# Designing an antibody Fv against a DUF4845 domain

The target is a DUF4845 domain-containing protein from unclassified Acidobacteriota.

Target sequence (residues unprefixed): MKVLIKLLIVALIANGTWRVGTAYMSYYKFKDAVRETTQHRGTKSDAQIHDRVFELANEYDIPVTDENLTITRQEDHTIVDGSYIQPIDIVPTFRYNWPFKVHIDTFVDGGPLPTVR

Starting Fv (heavy chain H:, light chain L:, each numbered sequentially): VH: EVQLQESGPSLVKPSQTLSLTCSVTGDSVSLGRWSWIRKFPGNKLEYMGYINFIGLTNYHPSLKSRISITRDTSKNQYYLQLNSVTTEDTATYYCARRSFQYWGQGTSVTVSS VL: DIVLTQSPATLSVTPGDSVSLSCRASQSVGRNLHWYQQKSHESPRLLIKYASTLESGIPSRFSGSGSGTDFTLSINSVETEDFGMYFCQQRSAYRVTFGGGTKLEIK

Backbone model:
């Protein structure tokens, strides 16, 4: 009885850790993809960047909307700022609404590095 | 070009399991989200669920006890399994890429004894 | 779940007419509302993404407008190839949902 209870507890912890880990994997892959997109924005309009960011959110299973994510273009960099809630089933009977905060500030691909003769 | 093609039986008896395959070319099922949608008689569309890039699934709540979406990345295919079907599961079934620019042609499935 | 209500259910028009199709969401979806056309025996085709952005290869007679809860698909000068079903779709919540559809038919 005690051994079976201990094995169940370990399995529940392992499953919860895996589920949280996969949520963070999606979060970081989304951030990396958004960072790449904003770095190489080129001549894209604000709407094109907006639509691309939301397509990436869908691709990586990130539940963001226009109400909780904003994209701001500045002269030499682009800022993506917002937050979302990811429901995570930590254990089969318990779901936790895990908050994620997104703040990405990237410089547009620019000129050469300083050089020494 | 991304192309999707559904395959599977067109007739399934009540209480049996409906199994469908979506074959994908031009993209990898290991990237993005891959969905199943069905259209009932009367032109009503229902989003059934998806499998994401790491193999995790999300299902419509009304189907959660009966549905399974899986994939085989080596064959570049993903699958729908719907258990304990009834005549209310008669529909045309579509596979679609996550942004819905690319749909399969659809396969009609009738549940009848 | 977010319920999308399309109106009218059926719209009978003559080629050359201009029409508007309505989609109303039960709660705000921002710009995350998309329009599809489905002709008989074909798969749905994406027309408009993010409320107003025309998908590549779609004729310019199609346009979309709206944000939040009220959305409109407009067809300027309907052509014979445009008859069929039209669906709206939202992706802003965790679950994708579709509207009930509007049938565009020849008068």
């Amino acid at each position: 009885m005690k051994v079976l209870i201990k094995l169940l507890i370990v399995a529940l912890i392992a499953n919860g850790t895996w589920r949280v880990g996969t949520a963070y994997m999606s979060y970081y892959k989304f951030k990396d993809a958004v960072r790449e997109t904003t770095q190489h924005r080129g001549t894209k309009s604000d709407a094109q960047i907006h639509d691309r960011v939301f397509e990436l959110a869908n691709e990586y299973d990130i539940p963001v909307t226009d109400e909780n994510l904003t994209i701001t273009r500045q002269e030499d960099h682009t800022i993506v700022d917002g937050s979302y809630i990811q429901p995570i089933d930590i254990v089969p009977t318990f779901r936790y609404n895990w908050p994620f905060k997104v703040h990405i500030d990237t410089f547009v691909d620019g000129g050469p590095l300083p050089t020494v003769r | 070009e991304v192309q999707l093609q559904e395959s599977g039986p067109s007739l399934v008896k009540p209480s049996q399991t409906l199994s469908l395959t979506c074959s994908v070319t031009g993209d990898s099922v290991s990237l993005g989200r891959w969905s199943w949608i069905r259209k009932f008689p009367g032109n009503k569309l229902e989003y059934m669920g998806y499998i994401n890039f790491i193999g995790l699934t999300n299902y419509h709540p009304s189907l959660k006890s009966r549905i399974s979406i899986t994939r085989d990345t080596s064959k570049n295919q993903y699958y729908l399994q719907l258990n304990s079907v009834t005549t209310e599961d008669t529909a045309t079934y579509y596979c679609a890429r996550r942004s819905f620019q690319y749909w399969g042609q659809g396969t009609s499935v009738t549940v009848s004894s | 779940d977010i319920v999308l209500t399309q109106s009218p259910a059926t719209l009978s028009v003559t080629p050359g007419d201009s029409v508007s199709l309505s989609c109303r969401a039960s709660q705000s979806v921002g710009r995350n509302l998309h329009w599809y056309q489905q002709k008989s025996h074909e798969s749905p085709r994406l027309l408009i993404k993010y409320a107003s952005t025309l998908e590549s290869g779609i004729p310019s007679r199609f346009s979309g407008s709206g944000s939040g809860t009220d959305f409109t698909l407009s067809i300027n000068s309907v052509e014979t190839e445009d008859f069929g079903m039209y669906f709206c779709q939202q992706r802003s919540a965790y679950r994708v949902t579709f509207g009930g559809g509007t049938k565009l038919e020849i008068k």

All structures and binding effects here are computed predictions, not measurements.

## The CDR loops facing the acidic surface

In CDR-L1, L:S28 hydrogen-bonds to E67, while L:R31 pairs with D51 and hydrogen-bonds to H50 and D66. H:G32 grazes E59. Should H:G32R/L:S28M/L:R31T bind worse than the starting design? Yes, it is predicted to bind far worse. No reliable pose emerges, so contacts cannot single out a cause.

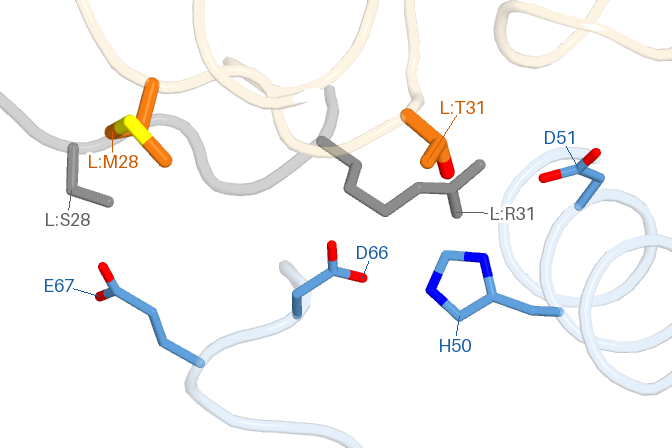
L:R31T and L:S28M near H50, D51, D66 and E67, with old side chains gray, new ones orange and target residues blue. Each close-up shows one of several predicted models, with close polar atoms joined by dashes; the text counts only contacts that most of the models share.

H:F53 rests against S26, K29 and Y60, H:R98 bonds to N58 and E59, and L:N32 brushes D66. Would H:F53L/H:R98Y/L:N32K compromise the hold? Yes, severely, according to the prediction. The pose is uncertain; losing aromatic packing or a salt bridge could each contribute.

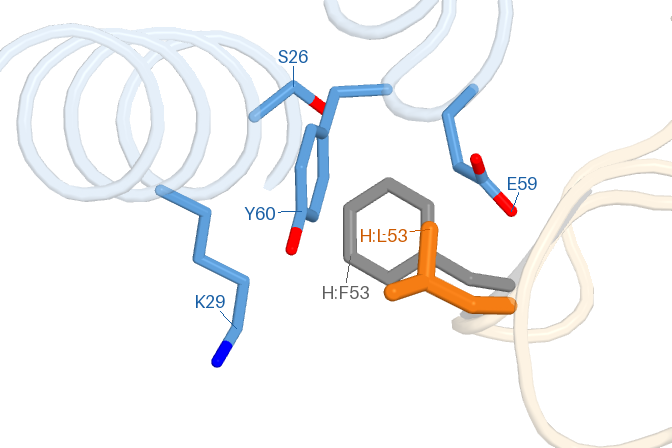
H:F53L laid onto the earlier design's pose, beside S26, K29, E59 and Y60.

H:R33, in CDR-H1, hydrogen-bonds to N58 and forms a salt bridge with D61. Could H:R33K give a tighter hold? Yes, a tighter hold is predicted, making this the best design so far. Lysine keeps the charge and the same contacts. Elsewhere, H:K64 no longer sits near the like-charged R95, though H:R98 loses its backbone bond to N58. The contacts leave the gain largely unexplained.

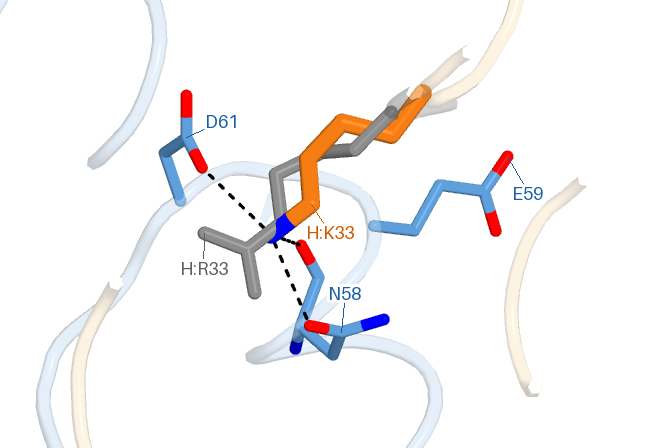
H:R33K beside N58, E59 and D61.

L:S28 now only skims E67, and L:R91 in CDR-L3 has no lasting target contact. With L:S28R/L:R91Q, does binding go down? No, predicted binding goes up, and both changes are kept. The arginine forms a salt bridge with E67 and the glutamine hydrogen-bonds to N58. Either pairing could account for the gain.

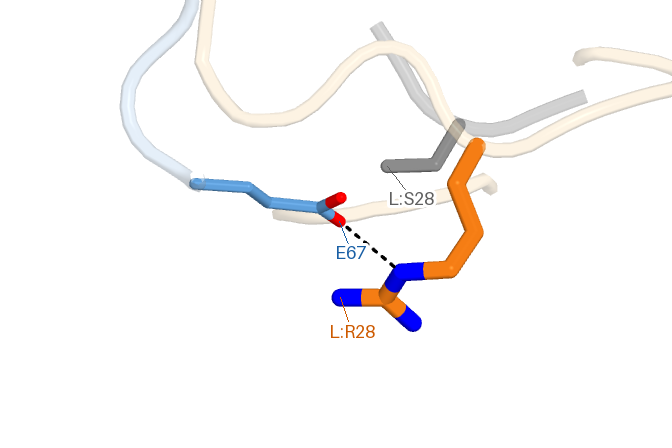
L:S28R beside E67.

## The helix faces and the P63 loop

H:I54 lies against T22 and M25, while H:S99 and L:A93 just reach N58 and P63, respectively. Should H:I54L/H:S99N/L:A93P bind worse than the best design so far? No, it is expected to bind better, and it carries forward. Leucine preserves the helix packing, asparagine hydrogen-bonds to N58, and proline settles against P63. The added contacts plausibly help, but their shares are unknown.

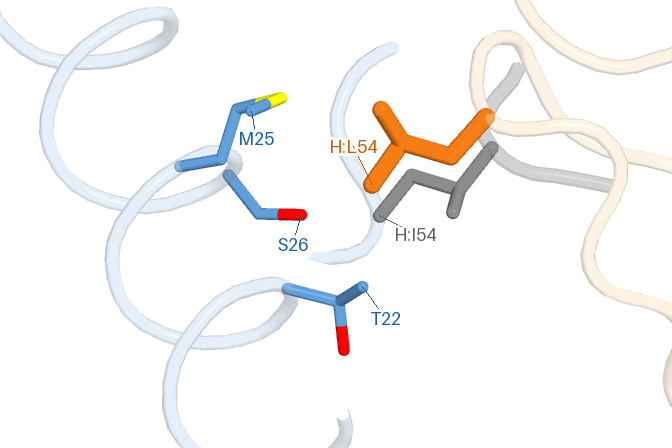
H:I54L beside T22, M25 and S26.

L:Y94 nestles against P63 and P87. Would L:Y94F compromise the hold? Probably not: the modelled hold stays about the same, and tyrosine remains. Phenylalanine meets the same prolines, suggesting that the hydroxyl adds little.

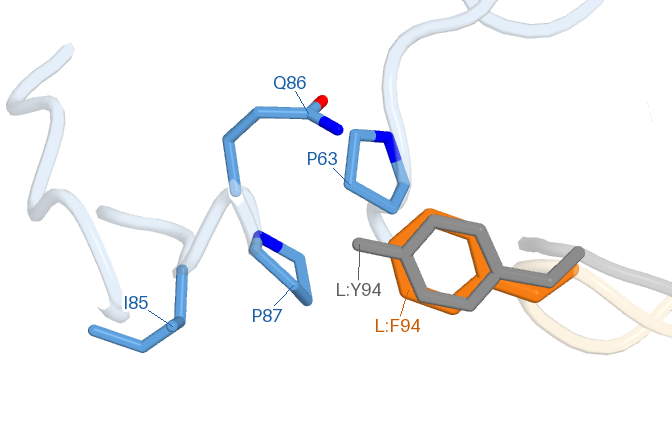
L:Y94F beside P63, I85, Q86 and P87.

## The light chain around D51, D66 and E67

L:R31 now makes a backbone hydrogen bond with D66, L:N32 grazes F54 and D66, and L:T53 in CDR-L2 hydrogen-bonds to D51. Could L:R31S/L:N32S/L:T53S tighten the hold? Yes, the computed hold is tighter, and this becomes the best design so far. L:S31 keeps the backbone bond and adds another to D66, L:S32 brushes T65, L:S53 retains D51, and L:R28 now packs against E67. Smaller side chains may let CDR-L1 fit more closely.

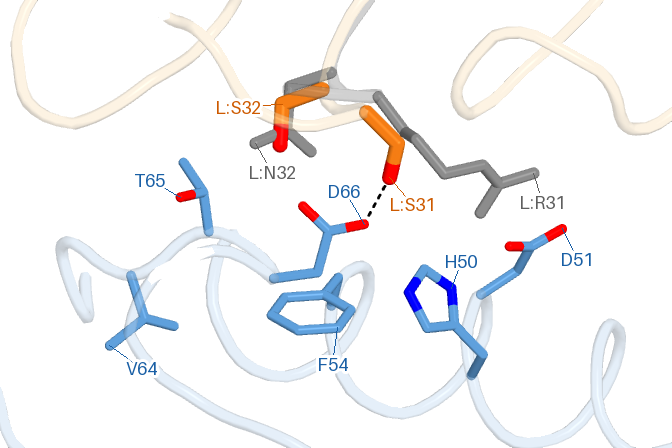
L:R31S and L:N32S near H50, D51, F54, T65 and D66.

L:G30 lightly contacts D66 and E67, next to the bonds between L:S31 and D66. Does L:G30D/L:S31G lower binding? Yes, predicted binding drops, so the variant is set aside. Aspartate hydrogen-bonds to T65 but brings negative charge near E67, while glycine lets go of D66. Repulsion and lost bonds may both cost.

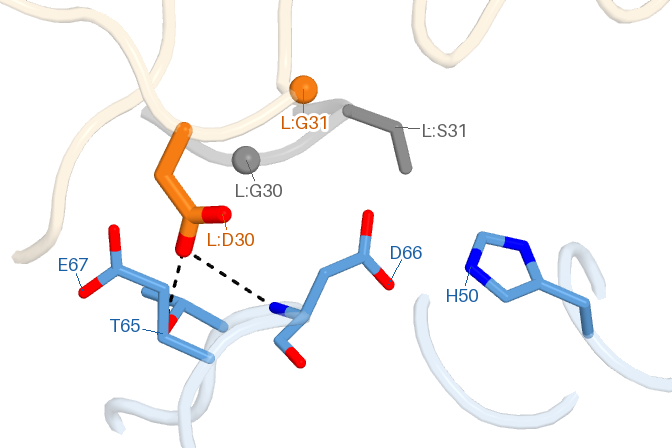
L:G30D and L:S31G near H50, T65, D66 and E67.

H:N99 bonds to N58, L:R28 to E67 and L:S31 to D66. Should restoring the starting residues with H:N99S/L:R28S/L:S31R make binding worse? Yes, it is predicted to be worse than the best design so far, which stands. The serines scarcely reach N58 and E67, and L:R31 bonds to H50 while only leaning on D66. Any of these losses might matter.

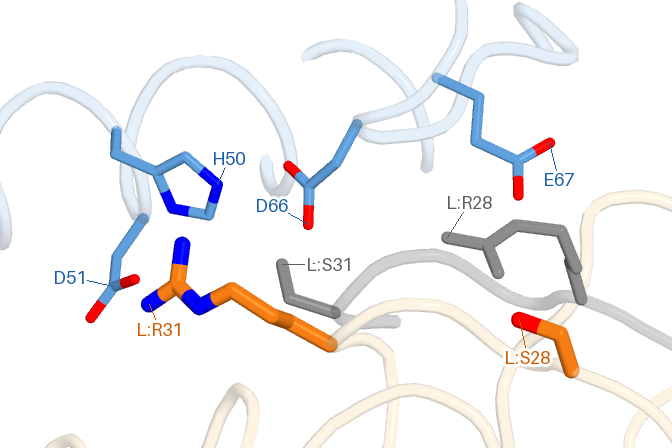
L:S31R and L:R28S near H50, D51, D66 and E67.

## The central helix and the flanks

H:R98 in CDR-H3 now forms a salt bridge with E55 and lies against E59; L:S53 bonds to D51. Would H:R98G/L:S53T compromise the hold? Unlikely: the predicted hold is similar, and neither change is adopted. Glycine's backbone bonds to N58 as H:N99 loses its bond there, and threonine keeps D51. The E55 salt bridge appears dispensable.

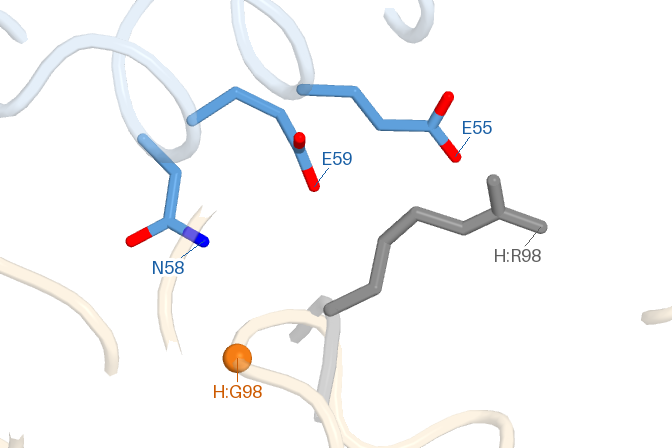
H:R98G beside E55, N58 and E59.

H:N52 hydrogen-bonds to D61, H:F53 covers S26, K29 and Y60, and L:Y50 lies along D51, F54 and E55. Could H:N52Y/H:F53D/L:Y50R give a tighter hold? No, the predicted hold is far looser, and the variant is dropped. No dependable pose remains. Replacing packed aromatic rings with charges is a plausible cause, as is crowding D61 with tyrosine.

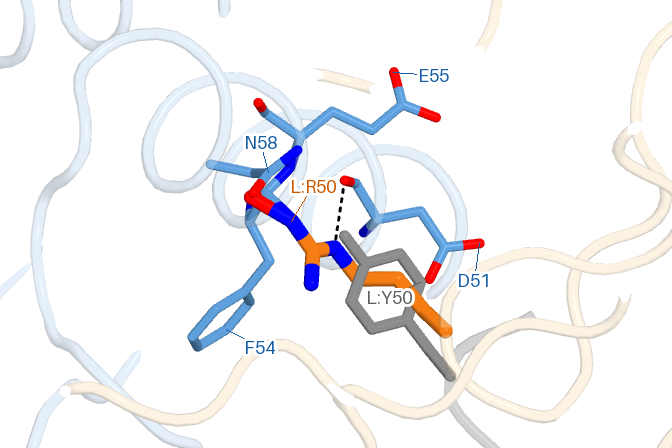
L:Y50R beside D51, F54, E55 and N58.

H:L56 in CDR-H2 rests on T22, and L:R28 pairs with E67. With H:L56N/L:R28Y, does binding go down? Yes, it falls in the prediction, so neither change is kept. Asparagine hardly reaches T22, perhaps because it is a poor substitute for leucine's hydrophobic surface. Tyrosine packs against E67 but cannot form a salt bridge.

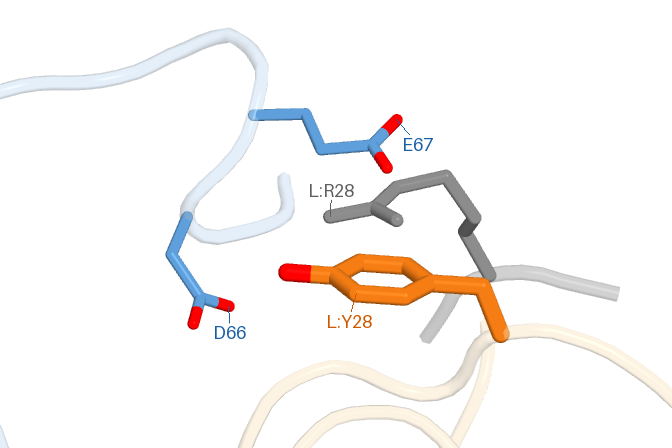
L:R28Y beside D66 and E67.

H:L56, L:R28 and L:S31 contact T22, E67 and D66, respectively. Should H:L56N/L:R28S/L:S31R bind worse than the best design so far? Yes, it is expected to, and it is set aside. Packing at T22 fades again, although L:S28 hydrogen-bonds to E67 and L:R31 bonds to H50 and forms a salt bridge with D66. Added contacts evidently need not improve a prediction.

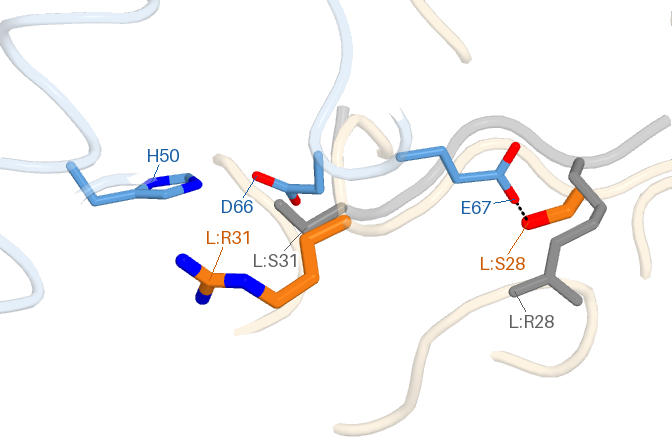
L:S31R and L:R28S near H50, D66 and E67.

H:R98 contacts E55 and E59, L:Q91 now rests against N58, and L:V96 has no stable target contact. Would H:R98G/L:Q91Y/L:V96A compromise the hold? Probably not: the computed hold is about the same, and the variant is not adopted. Glycine again takes over the N58 bond from H:N99, tyrosine packs against N58, and alanine stays clear. These positions seem tolerant.

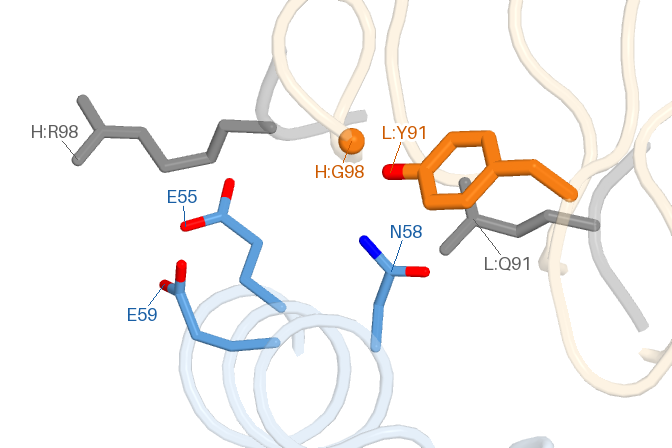
H:R98G and L:Q91Y near E55, N58 and E59.

L:R28 packs against E67 and pairs with its charge. Could L:R28S alone tighten the hold? No, the predicted hold stays similar, and arginine remains. Serine hydrogen-bonds to E67, apparently an adequate substitute. This suggests that the earlier declines involving L:R28S owe more to the accompanying changes.

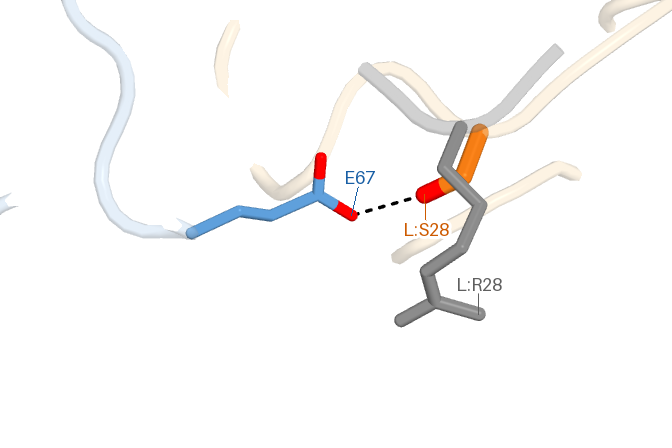
L:R28S beside E67.

## The whole interface

The best design overall carries H:R33K/H:I54L/H:S99N and L:S28R/L:R31S/L:N32S/L:T53S/L:R91Q/L:A93P. It is predicted to bind far better than the start, with a confidently modelled interface.

Final sequence: VH: EVQLQESGPSLVKPSQTLSLTCSVTGDSVSLGKWSWIRKFPGNKLEYMGYINFLGLTNYHPSLKSRISITRDTSKNQYYLQLNSVTTEDTATYYCARRNFQYWGQGTSVTVSS VL: DIVLTQSPATLSVTPGDSVSLSCRASQRVGSSLHWYQQKSHESPRLLIKYASSLESGIPSRFSGSGSGTDFTLSINSVETEDFGMYFCQQQSPYRVTFGGGTKLEIK

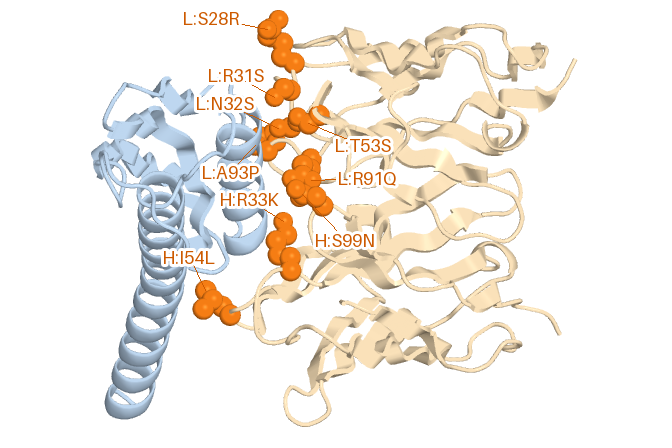
The final complex, with the target pale blue, the binder pale orange and side chains that differ from the start as orange spheres.

The predictions favor polar partners around N58, E59 and D61. Lysine at H:33 is the only gain isolated to a single change. It shares D61 with H:Y50 and H:N52, while H:R97 pairs with E59, and H:N99 and L:Q91 meet N58.

Around that center, the favored design packs aromatic rings at H:53 against Y60 and at L:50 against F54, leucines at H:54 and H:56 against T22, and L:P93 and an aromatic L:94 against the target's prolines. Small hydroxyl side chains suit L:31 at D66 and L:53 at D51. Most of these preferences are inferred from combined changes.

The target's acidity does not make every arginine valuable: those at H:98 and L:28 appear replaceable, and restoring L:R31 accompanies weaker predicted binding. The predictions also argue against acid near E67, glycine at L:31, asparagine at H:56, and combinations that remove the rings at H:53 or L:50.